The target is Vitellogenin-1 (vit-1) from Caenorhabditis elegans.

Target sequence: SVCKVQKNQIRTFDDVLYNTPLTTCYSLIAKDCSEEPTFAVLSKKTEKNSEEMIIKVIRGEQEIVAQLQNEEIRVKVDGKKILSEDYSAHQIERLGESDIVIELPEGEVRFDGYTIKTQLPSYSRKNQLCGLCGNNDDESTNEFYTSDNTETKDIEEFHRSYLLKNEECE

Starting antibody Fv, with VH and VL each numbered sequentially: VH: EVQLVQSGAEVKKPGSSVKVSCKASGGTFSSYAISWVRQAPGQGLEWMGVIIPIFGKANYAQKFQGRVTITADESTSTAYMELSSLRSEDTAVYYCARGPSYRTTFDYWGQGTLVTVSS VL: NFMLTQPHSVSESPGKTVTISCTRSSGSIASNFVQWYQQRPGSAPTTVIYEDYQRPSGVPDRFSGSIDSSSNSASLTISGLKTEDEADYYCQSYDSSNHYWVFGGGTKLTVL

Co-folded model of the target and the binder:
Amino acid sequence: SVCKVQKNQIRTFDDVLYNTPLTTCYSLIAKDCSEEPTFAVLSKKTEKNSEEMIIKVIRGEQEIVAQLQNEEIRVKVDGKKILSEDYSAHQIERLGESDIVIELPEGEVRFDGYTIKTQLPSYSRKNQLCGLCGNNDDESTNEFYTSDNTETKDIEEFHRSYLLKNEECE
Amino acid sequence: EVQLVQSGAEVKKPGSSVKVSCKASGGTFSSYAISWVRQAPGQGLEWMGVIIPIFGKANYAQKFQGRVTITADESTSTAYMELSSLRSEDTAVYYCARGPSYRTTFDYWGQGTLVTVSS
Amino acid sequence: NFMLTQPHSVSESPGKTVTISCTRSSGSIASNFVQWYQQRPGSAPTTVIYEDYQRPSGVPDRFSGSIDSSSNSASLTISGLKTEDEADYYCQSYDSSNHYWVFGGGTKLTVL
């Protein structure tokens, strides 16, 4: 199952396509919402009117932040900038000058500054995922579950429930 | 403008439990790590454990494993630390501190909560 | 599993420079970032250096951090010492192997 975030659109794990303009505040893209969480993927825009994103991946006790700077992917692990020759030590693979893969416990995240692809095995964490990418339950209905697991057909309510708003972002 | 405001001082008897709260305002709560650090009178700083609220998993220093429980309530932007089976040596000021992840520095500290354990 | 050792106290006159050391007992000091916290009497700690060398907004540039791999230590240097710098200073680093934060024992800075 693949969730794709690009150009203010999300195609969920369940193949539901909707518009959700990300902001300069982080939004929860996908998270393991089981009783033993293993990962979370968050993203925000670099600037209000940009399609360029910053991605944050929480993997176990490790934080990975990546963004495109000067047409080159810059990666920080736990706040420390790492060079491409050190990526493999952190389960990160460089696919091109601006394209990386970050391993997850049961999948991967691909990122190039403009597109986020979160890929999980077909049966991985069914009904135990949450975030803007949906719950991966093989249902492509128009029903969404907010962060408190409330069913809604209101896409704006759904998006707001995963938005990490603060006074430093809009 | 980020603030961490902790609950007030407490006096406890040995064998009881204490639960200290840490309310965040003026910044992001759910994606930041909240650590708990204590300082006994006249002593240095001692890290107790951490949680990232959106991730939901807490990690504890081995010394406190089994006695400390750290939780978070995203809806109120509040983290909690509960220490059980209190002893007189648990008398300390308890601080919460925020950082971007489990492994990063603390950028803001709460004002501290004095917990006094006496009979 | 490693310890961070600091001198118990240091003193120096206003206007002078003081250096506070932080020595790691095992493994390399360069393996994880070192932070420095200032704690004035009766107050919560505040960060004066993070990620080895960086100053948070509002911290004067007379505070600087350094790493010396040959002595396996970090140092906090305060130049142009002021009486308001009188405080306890703690270094800190992360133990990746045991998944916890290690604090140094603290250094009391006296400004005479």
């Amino acid at each position: 199952s693949v969730c794709k975030v690009q150009k203010n659109q999300i195609r969920t794990f369940d193949d539901v396509l909707y518009n959700t303009p990300l902001t300069t505040c982080y939004s929860l893209i996908a998270k393991d919402c089981s009783e033993e969480p293993t990962f979370a993927v968050l993203s925000k825009k670099t600037e209000k009117n940009s399609e360029e994103m910053i991605i944050k991946v929480i993997r176990g006790e490790q934080e990975i932040v990546a963004q495109l700077q000067n047409e080159e992917i810059r990666v920080k692990v736990d706040g420390k900038k790492i060079l491409s020759e050190d990526y493999s030590a952190h389960q990160i693979e460089r696919l091109g000058e601006s394209d990386i893969v970050i391993e997850l416990p049961e999948g991967e995240v691909r990122f190039d500054g403009y597109t986020i692809k979160t890929q999980l095995p077909s049966y991985s964490r069914k009904n135990q995922l949450c975030g803007l990418c949906g719950n991966n339950d093989d249902e492509s209905t128009n029903e969404f579950y907010t962060s408190d697991n409330t069913e809604t057909k209101d896409i704006e309510e759904f998006h707001r429930s995963y938005l990490l708003k603060n006074e430093e972002c809009e | 403008e980020v603030q961490l405001v902790q609950s007030g001082a407490e006096v406890k008897k040995p064998g009881s439990s204490v639960k200290v709260s840490c309310k965040a305002s003026g910044g992001t709560f759910s994606s930041y790590a909240i650590s708990w650090v204590r300082q006994a009178p006249g002593q240095g700083l001692e890290w107790m454990g951490v949680i990232i609220p959106i991730f939901g998993k807490a990690n504890y220093a081995q010394k406190f494993q089994g006695r400390v429980t750290i939780t978070a309530d995203e809806s109120t932007s509040t983290a909690y630390m509960e220490l059980s089976s209190l002893r007189s040596e648990d008398t300390a000021v308890y601080y919460c501190a925020r950082g971007p992840s489990y492994r990063t520095t603390f950028d803001y500290w709460g004002q501290g909560t004095l917990v006094t354990v006496s009979s | 599993n490693f310890m961070l050792t600091q001198p118990h106290s240091v003193s120096e006159s206003p206007g002078k420079t003081v250096t506070i050391s932080c020595t790691r007992s095992s493994g390399s000091i360069a393996s994880n970032f070192v932070q420095w916290y200032q704690q004035r009497p009766g107050s919560a700690p505040t960060t004066v250096i993070y990620e080895d060398y960086q100053r948070p907004s509002g911290v004067p540039d007379r505070f600087s951090g350094s790493i010396d791999s040959s002595s396996n230590s970090a140092s906090l240097t305060i130049s142009g010492l002021k009486t308001e710098d009188e405080a306890d200073y703690y270094c800190q680093s992360y133990d990746s192997s045991n998944h916890y934060w290690v604090f140094g024992g603290g250094t009391k800075l006296t400004v005479l």

All structures and binding outcomes here are predictions from modelled complexes, not measurements.

## Design 1: Two charges

The starting antibody, which has no reliable pose to read contacts from, receives VH p.Ser31Asp + VL p.His99Lys. One would expect this variant to bind the target far more tightly, and it becomes the current lead.

VH Asp31 forms a salt bridge with target Lys56 and rests against Leu164, while VL Lys99 lies against target Glu61. Complementary charges may help settle the antibody, though neither substitution is tested alone.

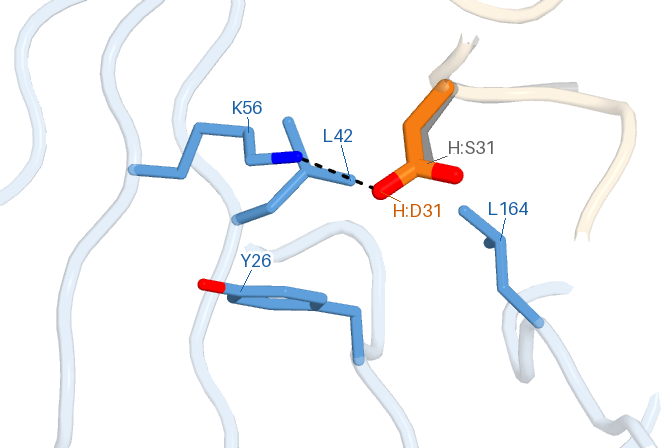
VH p.Ser31Asp, with the old side chain in gray, the new one in orange, and target Tyr26, Leu42, Lys56 and Leu164 in blue. Only one of the repeated predictions is pictured each time, with dashes for its possible hydrogen bonds; the description keeps to bonds found in a majority of the models.

## Design 2: Asparagine, valine and histidine

VH p.Asp31Asn + VH p.Pro100Val + VL p.Lys99His replaces both new charges, along with a proline that grazes target Glu63. For predicted binding, the combination is very harmful.

No dependable pose remains. Losing the salt bridge to target Lys56 may contribute, as may loosening CDR-H3 by removing its proline.

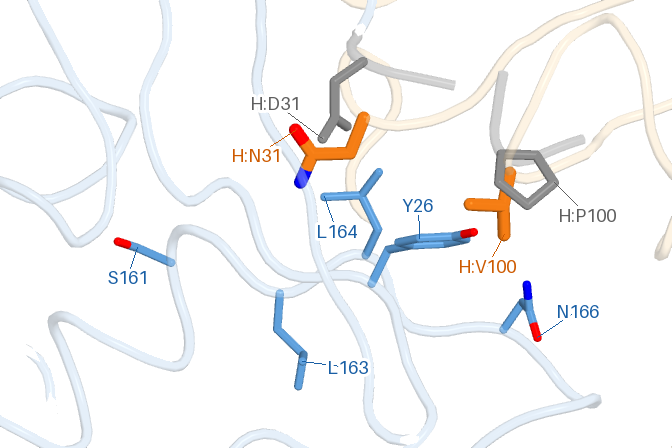
VH p.Asp31Asn + VH p.Pro100Val near target Tyr26, Leu164 and Asn166, with the old binder overlaid on the new pose.

## Design 3: Three basic side chains

Next comes VH p.Asn59Lys + VH p.Ser101Lys + VL p.Tyr94Arg. In the current lead, VH Asn59 and VL Tyr94 hydrogen-bond to target Glu61, and VH Ser101 sits against target Glu63. Per the model, the set probably lowers affinity slightly, so it is dropped.

VH Lys59 forms a salt bridge with target Glu61, and VL Arg94 with target Asp78. But the pose shifts: CDR-H2 trades contacts, and VH Thr28 and Ser30 let go of target Asn166 and Leu164. The new charge pairs apparently fall short of paying for that rearrangement.

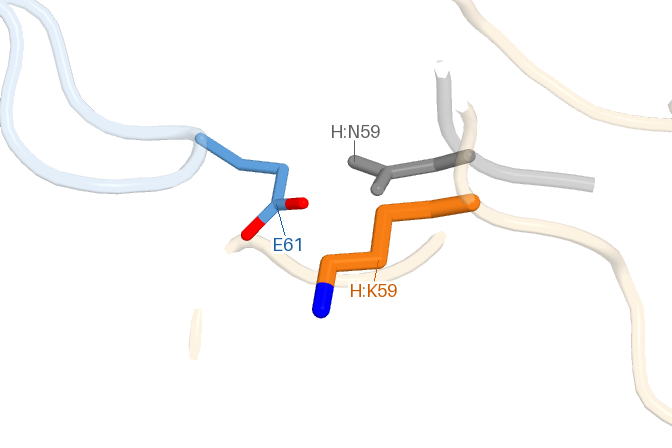
VH p.Asn59Lys beside target Glu61.

## Design 4: Isoleucine in CDR-H1

VH p.Asp31Ile + VH p.Thr105Ala + VL p.Lys99His removes the aspartate touching target Lys56 and Leu164, a threonine with no stable contact, and the lysine beside target Glu61. This variant is predicted to perform better than the current lead and takes its place.

VH Ile31 leans on target Tyr26, VL His99 hydrogen-bonds to target Glu61, and VH Phe55 gains contact with target Ala40. A nonpolar side chain plausibly suits the patch around Tyr26, although the three substitutions cannot be separated.

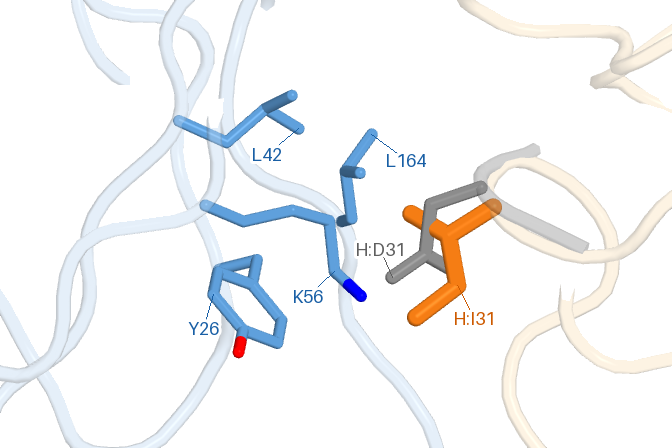
VH p.Asp31Ile among target Tyr26, Leu42, Lys56 and Leu164.

## Design 5: Changes across three loops

This design is VH p.Ile31Trp + VH p.Phe55Met + VH p.Lys57Met + VH p.Asn59Glu + VL p.Tyr94His. Beforehand, VH Ile31 touches target Tyr26, and VH Phe55 nestles against target Pro37 through Ala40 and Ile58. VH Lys57 skims target Glu36 and Pro37, while VH Asn59 and VL Tyr94 hydrogen-bond to target Glu61. One would expect far weaker binding than with the current lead.

The model finds no convincing placement. Tryptophan's bulk, the loss of the phenylalanine ring and a negative charge near target Glu61 are all possible causes.

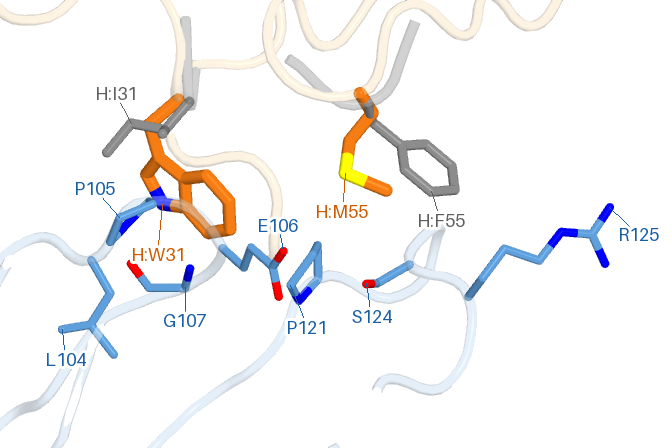
VH p.Ile31Trp + VH p.Phe55Met near target Leu104, Pro105, Glu106 and Arg125, with the old binder overlaid on the new pose.

## Design 6: Recombining earlier residues

VH p.Ile31Asp + VH p.Asn59Lys + VH p.Ala105Thr changes the residues touching target Tyr26 and Glu61, plus an alanine with no lasting contact. The computed effect on binding is severely harmful.

The pose becomes uncertain. Design 1 docks with VH Asp31 and Thr105, so the trouble probably lies in combining them with VH Lys59, VL His99 or both.

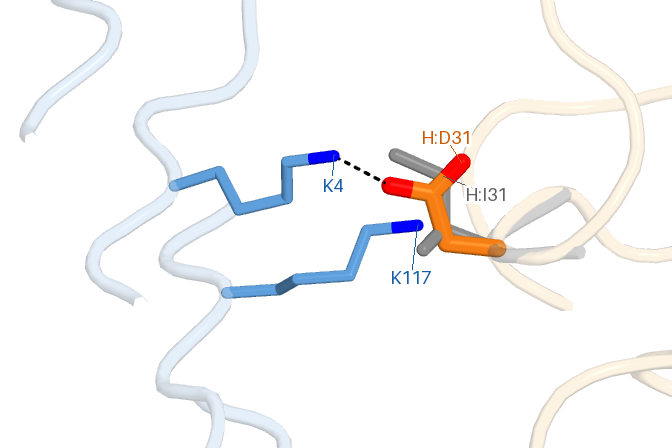
VH p.Ile31Asp near target Lys4 and Lys117, with the old binder overlaid on the new pose.

## Design 7: Neighbors in CDR-H1

VH p.Ser30Arg + VH p.Ile31Asn + VH p.Ala105Thr replaces the serine against target Leu164, the isoleucine against target Tyr26 and the same alanine. Per the model, this probably lowers affinity sharply.

Again there is no trustworthy pose. Designs 5 through 7 all give up VH Ile31, which suggests that it matters, though each carries other substitutions too.

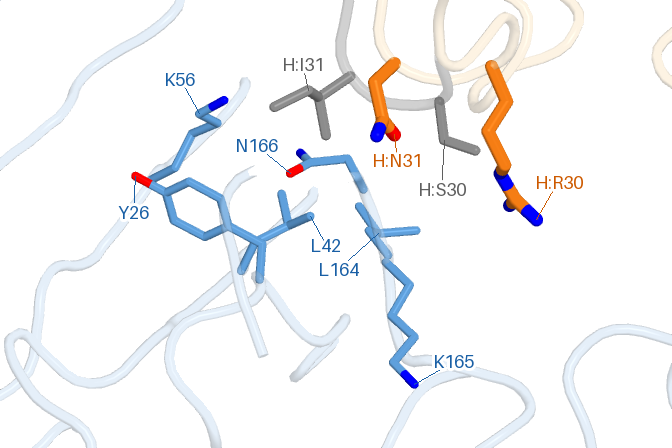
VH p.Ser30Arg + VH p.Ile31Asn with target Tyr26, Leu42, Lys56 and Leu164 through Asn166.

## Design 8: Modest swaps in both chains

Here the set is VH p.Ala33Val + VH p.Gly99Ser + VH p.Ser101Asn + VL p.Asn32Asp + VL p.Phe33Tyr. VH Ser101 contacts target Glu63, VL Phe33 brushes target Lys80, and the others have no consistent partner. The variant is predicted to perform slightly better than the current lead and is carried forward.

VH Asn101 hydrogen-bonds to the backbone of target Asp78, and VL Tyr33 to target Lys80. VH Ile31 also reaches target Leu42, Lys56 and Ile58. These gains may narrowly outweigh CDR-H2's lost packing against target Leu28 and lost hydrogen bonds from VH Phe55 and Asn59.

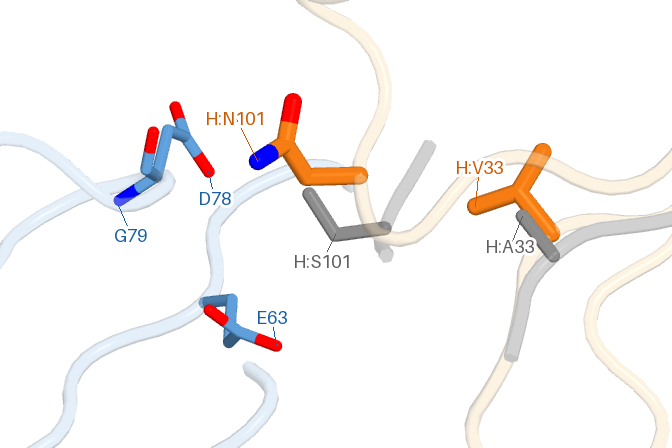
VH p.Ala33Val + VH p.Ser101Asn with target Glu63, Asp78 and Gly79.

## Design 9: The second loop of each chain

In VH p.Ile52Arg + VL p.Tyr53Asn, the outgoing isoleucine only grazes target Ile58, and the tyrosine has no stable contact. One would expect slightly tighter binding, and this becomes the current lead.

VH Arg52 lies along target Ile58 and forms a salt bridge with Glu63, while VH Ile31 slips off target Leu42. Arginine's long stem and charged tip seem suited to this mixed surface, though the VL substitution may also contribute.

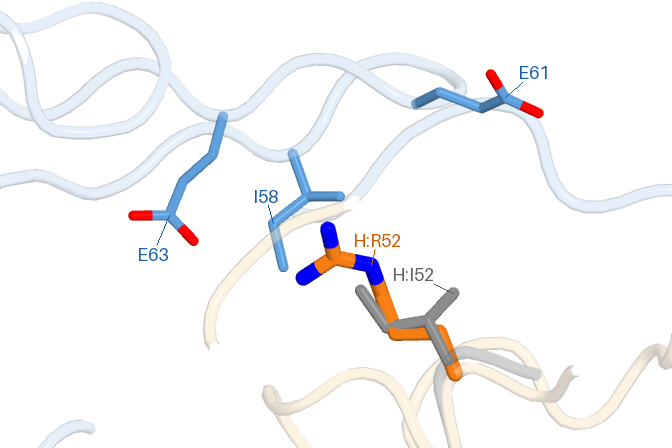
VH p.Ile52Arg with target Ile58, Glu61 and Glu63.

## Design 10: An isomer and a reversion

VH p.Ile54Leu + VL p.Asn53Tyr alters an isoleucine that touches target Leu42 and makes a backbone hydrogen bond to Lys31, and restores tyrosine at a noncontacting VL position. For predicted binding, the pair is essentially inconsequential, and the current lead stays.

VH Leu54 keeps both interactions and adds packing against target Lys31. A backbone bond needs no particular side chain, and either isomer appears to fit.

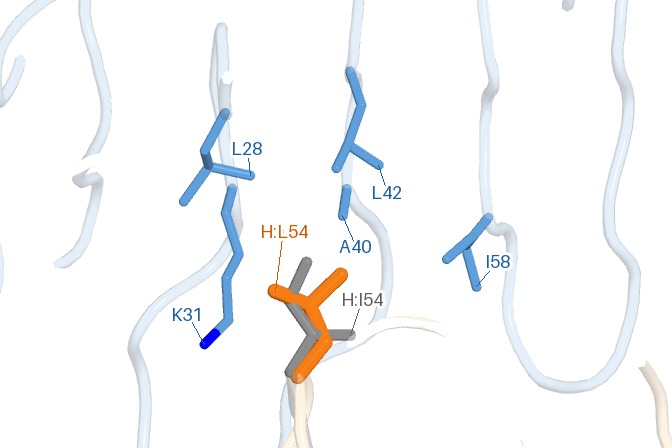
VH p.Ile54Leu among target Leu28, Lys31, Ala40, Leu42 and Ile58.

## Design 11: Two aromatic substitutions

VH p.Gly27Trp + VL p.Tyr33Phe changes residues that, in the current lead, only skim target Asn166 and Lys80, respectively. Per the model, the pair probably boosts affinity slightly, and both are kept.

The new side chains make the same glancing contacts, so the interface offers no clear explanation.

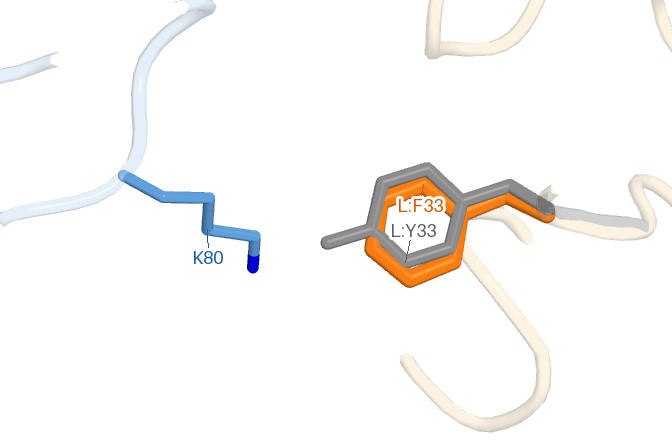
VL p.Tyr33Phe beside target Lys80.

## Design 12: VH positions 28 and 99

VH p.Thr28Tyr + VH p.Ser99Thr replaces a threonine that touches target Leu164 and hydrogen-bonds to Asn166, plus a serine without a steady partner. The variant is predicted to perform on par with the current lead and is set aside.

VH Tyr28 hydrogen-bonds to the backbone of target Tyr26 and spreads across Tyr26, Leu164 and Asn166. However, VH Ile31 trades target Tyr26 for Leu164, and VH Arg103 loses target Asp78. Gains and losses may cancel.

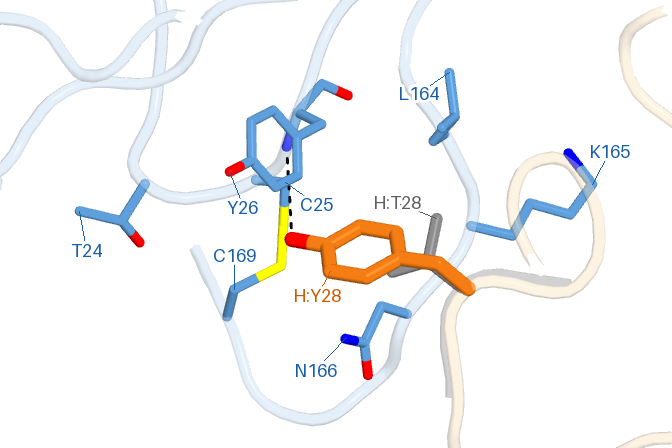
VH p.Thr28Tyr with target Thr24 through Tyr26 and Leu164 through Asn166.

## Design 13: A tyrosine in each chain

VH p.Thr28Tyr + VL p.Phe33Tyr replaces that same threonine and the phenylalanine at the edge of target Lys80. One would expect this variant to bind about as tightly as the current lead, which stays.

VH Tyr28 repeats its contacts, and VL Tyr33 only brushes target Lys80. VH Arg103 gains a salt bridge to target Glu61, perhaps offset by VH Ile31 and Asn101 losing their packing against target Tyr26 and Asp78.

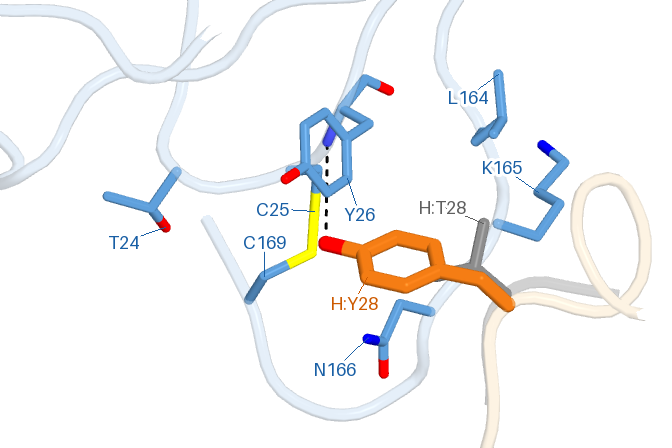
VH p.Thr28Tyr near target Tyr26, Leu164, Asn166 and Cys169.

## Design 14: VH position 28 alone

VH p.Thr28Tyr now replaces the threonine at target Leu164 and Asn166 with no accompanying change. Its computed effect on binding is negligible, and it is not adopted.

The tyrosine hydrogen-bonds to both target Asn166 and the Tyr26 backbone. Meanwhile, VH Ile31 moves from target Tyr26 to Leu164, VH Ser30 leaves Leu164, and VH Lys57 loses packing against target Glu36. The larger ring seems mostly to redistribute contacts.

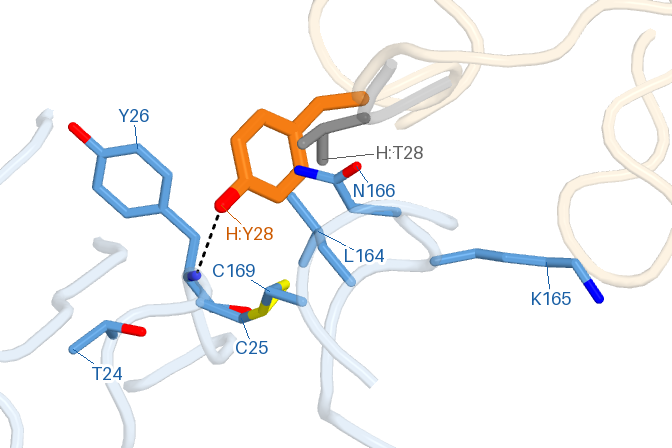
VH p.Thr28Tyr beside target Cys25, Tyr26, Leu164 and Asn166.

## Design 15: Two reversions and a glutamate

VH p.Trp27Gly + VL p.Phe33Tyr + VL p.Gln54Glu changes the rings grazing target Asn166 and Lys80, plus a glutamine with no regular contact. Per the model, this probably lowers affinity a little, so the current lead stands.

VH Gly27 and VL Tyr33 touch the target only lightly, and VL Glu54 finds no steady partner. VH Ile31 and Lys57 lose packing against target Tyr26 and Glu36, which, with nothing substantial gained, may explain the dip.

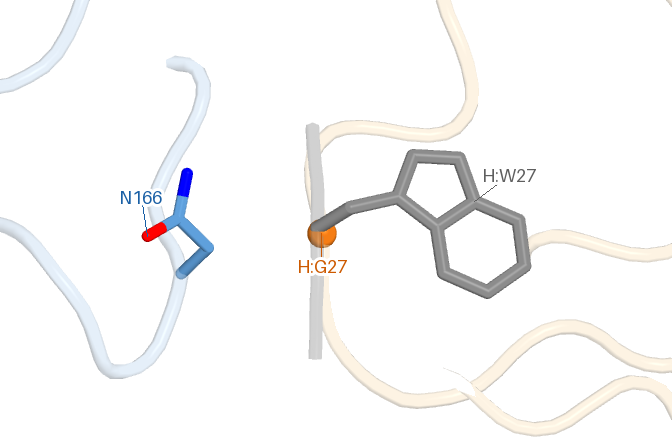
VH p.Trp27Gly beside target Asn166.

## Design 16: Glycine, tyrosine and glutamate

VH p.Trp27Gly + VH p.Thr28Tyr + VL p.Gln54Glu replaces the tryptophan skimming target Asn166, the threonine at target Leu164 and Asn166, and the noncontacting glutamine. This variant is predicted to perform better than the current lead and succeeds it.

VH Tyr28 again bonds to the target Tyr26 backbone and covers Tyr26, Leu164 and Asn166. VH Ile31 shifts from target Tyr26 to Leu164, which VH Ser30 releases, and VH Ile54 gains packing against target Lys31. Since the tyrosine alone is neutral, context seems to matter. A flexible glycine next door might help it settle, though an indirect effect of VL Glu54 is also possible.

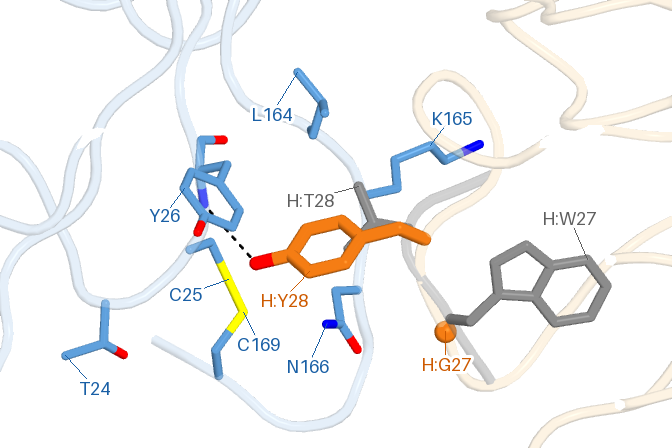
VH p.Trp27Gly + VH p.Thr28Tyr with target Tyr26, Leu164, Lys165 and Asn166.

## What this target wants

Design 16 is the best overall, with far better predicted binding than the starting antibody.

Final sequence: VH: EVQLVQSGAEVKKPGSSVKVSCKASGGYFSIYVISWVRQAPGQGLEWMGVIRPIFGKANYAQKFQGRVTITADESTSTAYMELSSLRSEDTAVYYCARSPNYRTAFDYWGQGTLVTVSS VL: NFMLTQPHSVSESPGKTVTISCTRSSGSIASDFVQWYQQRPGSAPTTVIYEDNERPSGVPDRFSGSIDSSSNSASLTISGLKTEDEADYYCQSYDSSNHYWVFGGGTKLTVL

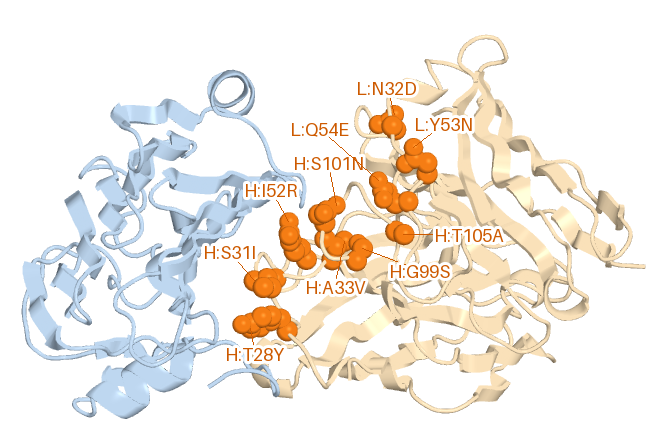
The final complex, with the target in pale blue, the binder in pale orange and side chains that differ from the start as orange spheres.

The predictions favor a hydrophobic center supplied by VH. An aliphatic residue at VH 31 meets target Leu42, Ile58, Leu164 and Lys56. Isoleucine or leucine fits at VH 54, and the ring of VH Phe55 covers target Pro37, Phe39, Ala40 and Ile58. VH Tyr28 extends this surface to target Tyr26, but shows a gain only alongside VH Gly27 and VL Glu54.

Around that center, they favor well-placed polar partners. VH Arg52, VH Lys57 and VL Glu51 form salt bridges with target Glu63, Glu36 and Lys80, respectively. VL Tyr94 and His99 hydrogen-bond to target Glu61, and VH Asn101 to the backbone of target Asp78, while VH Tyr102 and Arg103 rest against those same acids.

They disfavor combinations that exchange VH Ile31 for a polar or very bulky residue, or that rewrite VH Phe55 and the partners of target Glu61 together. They also caution against adding several positive charges just because acids lie nearby: a new salt bridge may be worth little if the pose shifts and existing contacts are lost.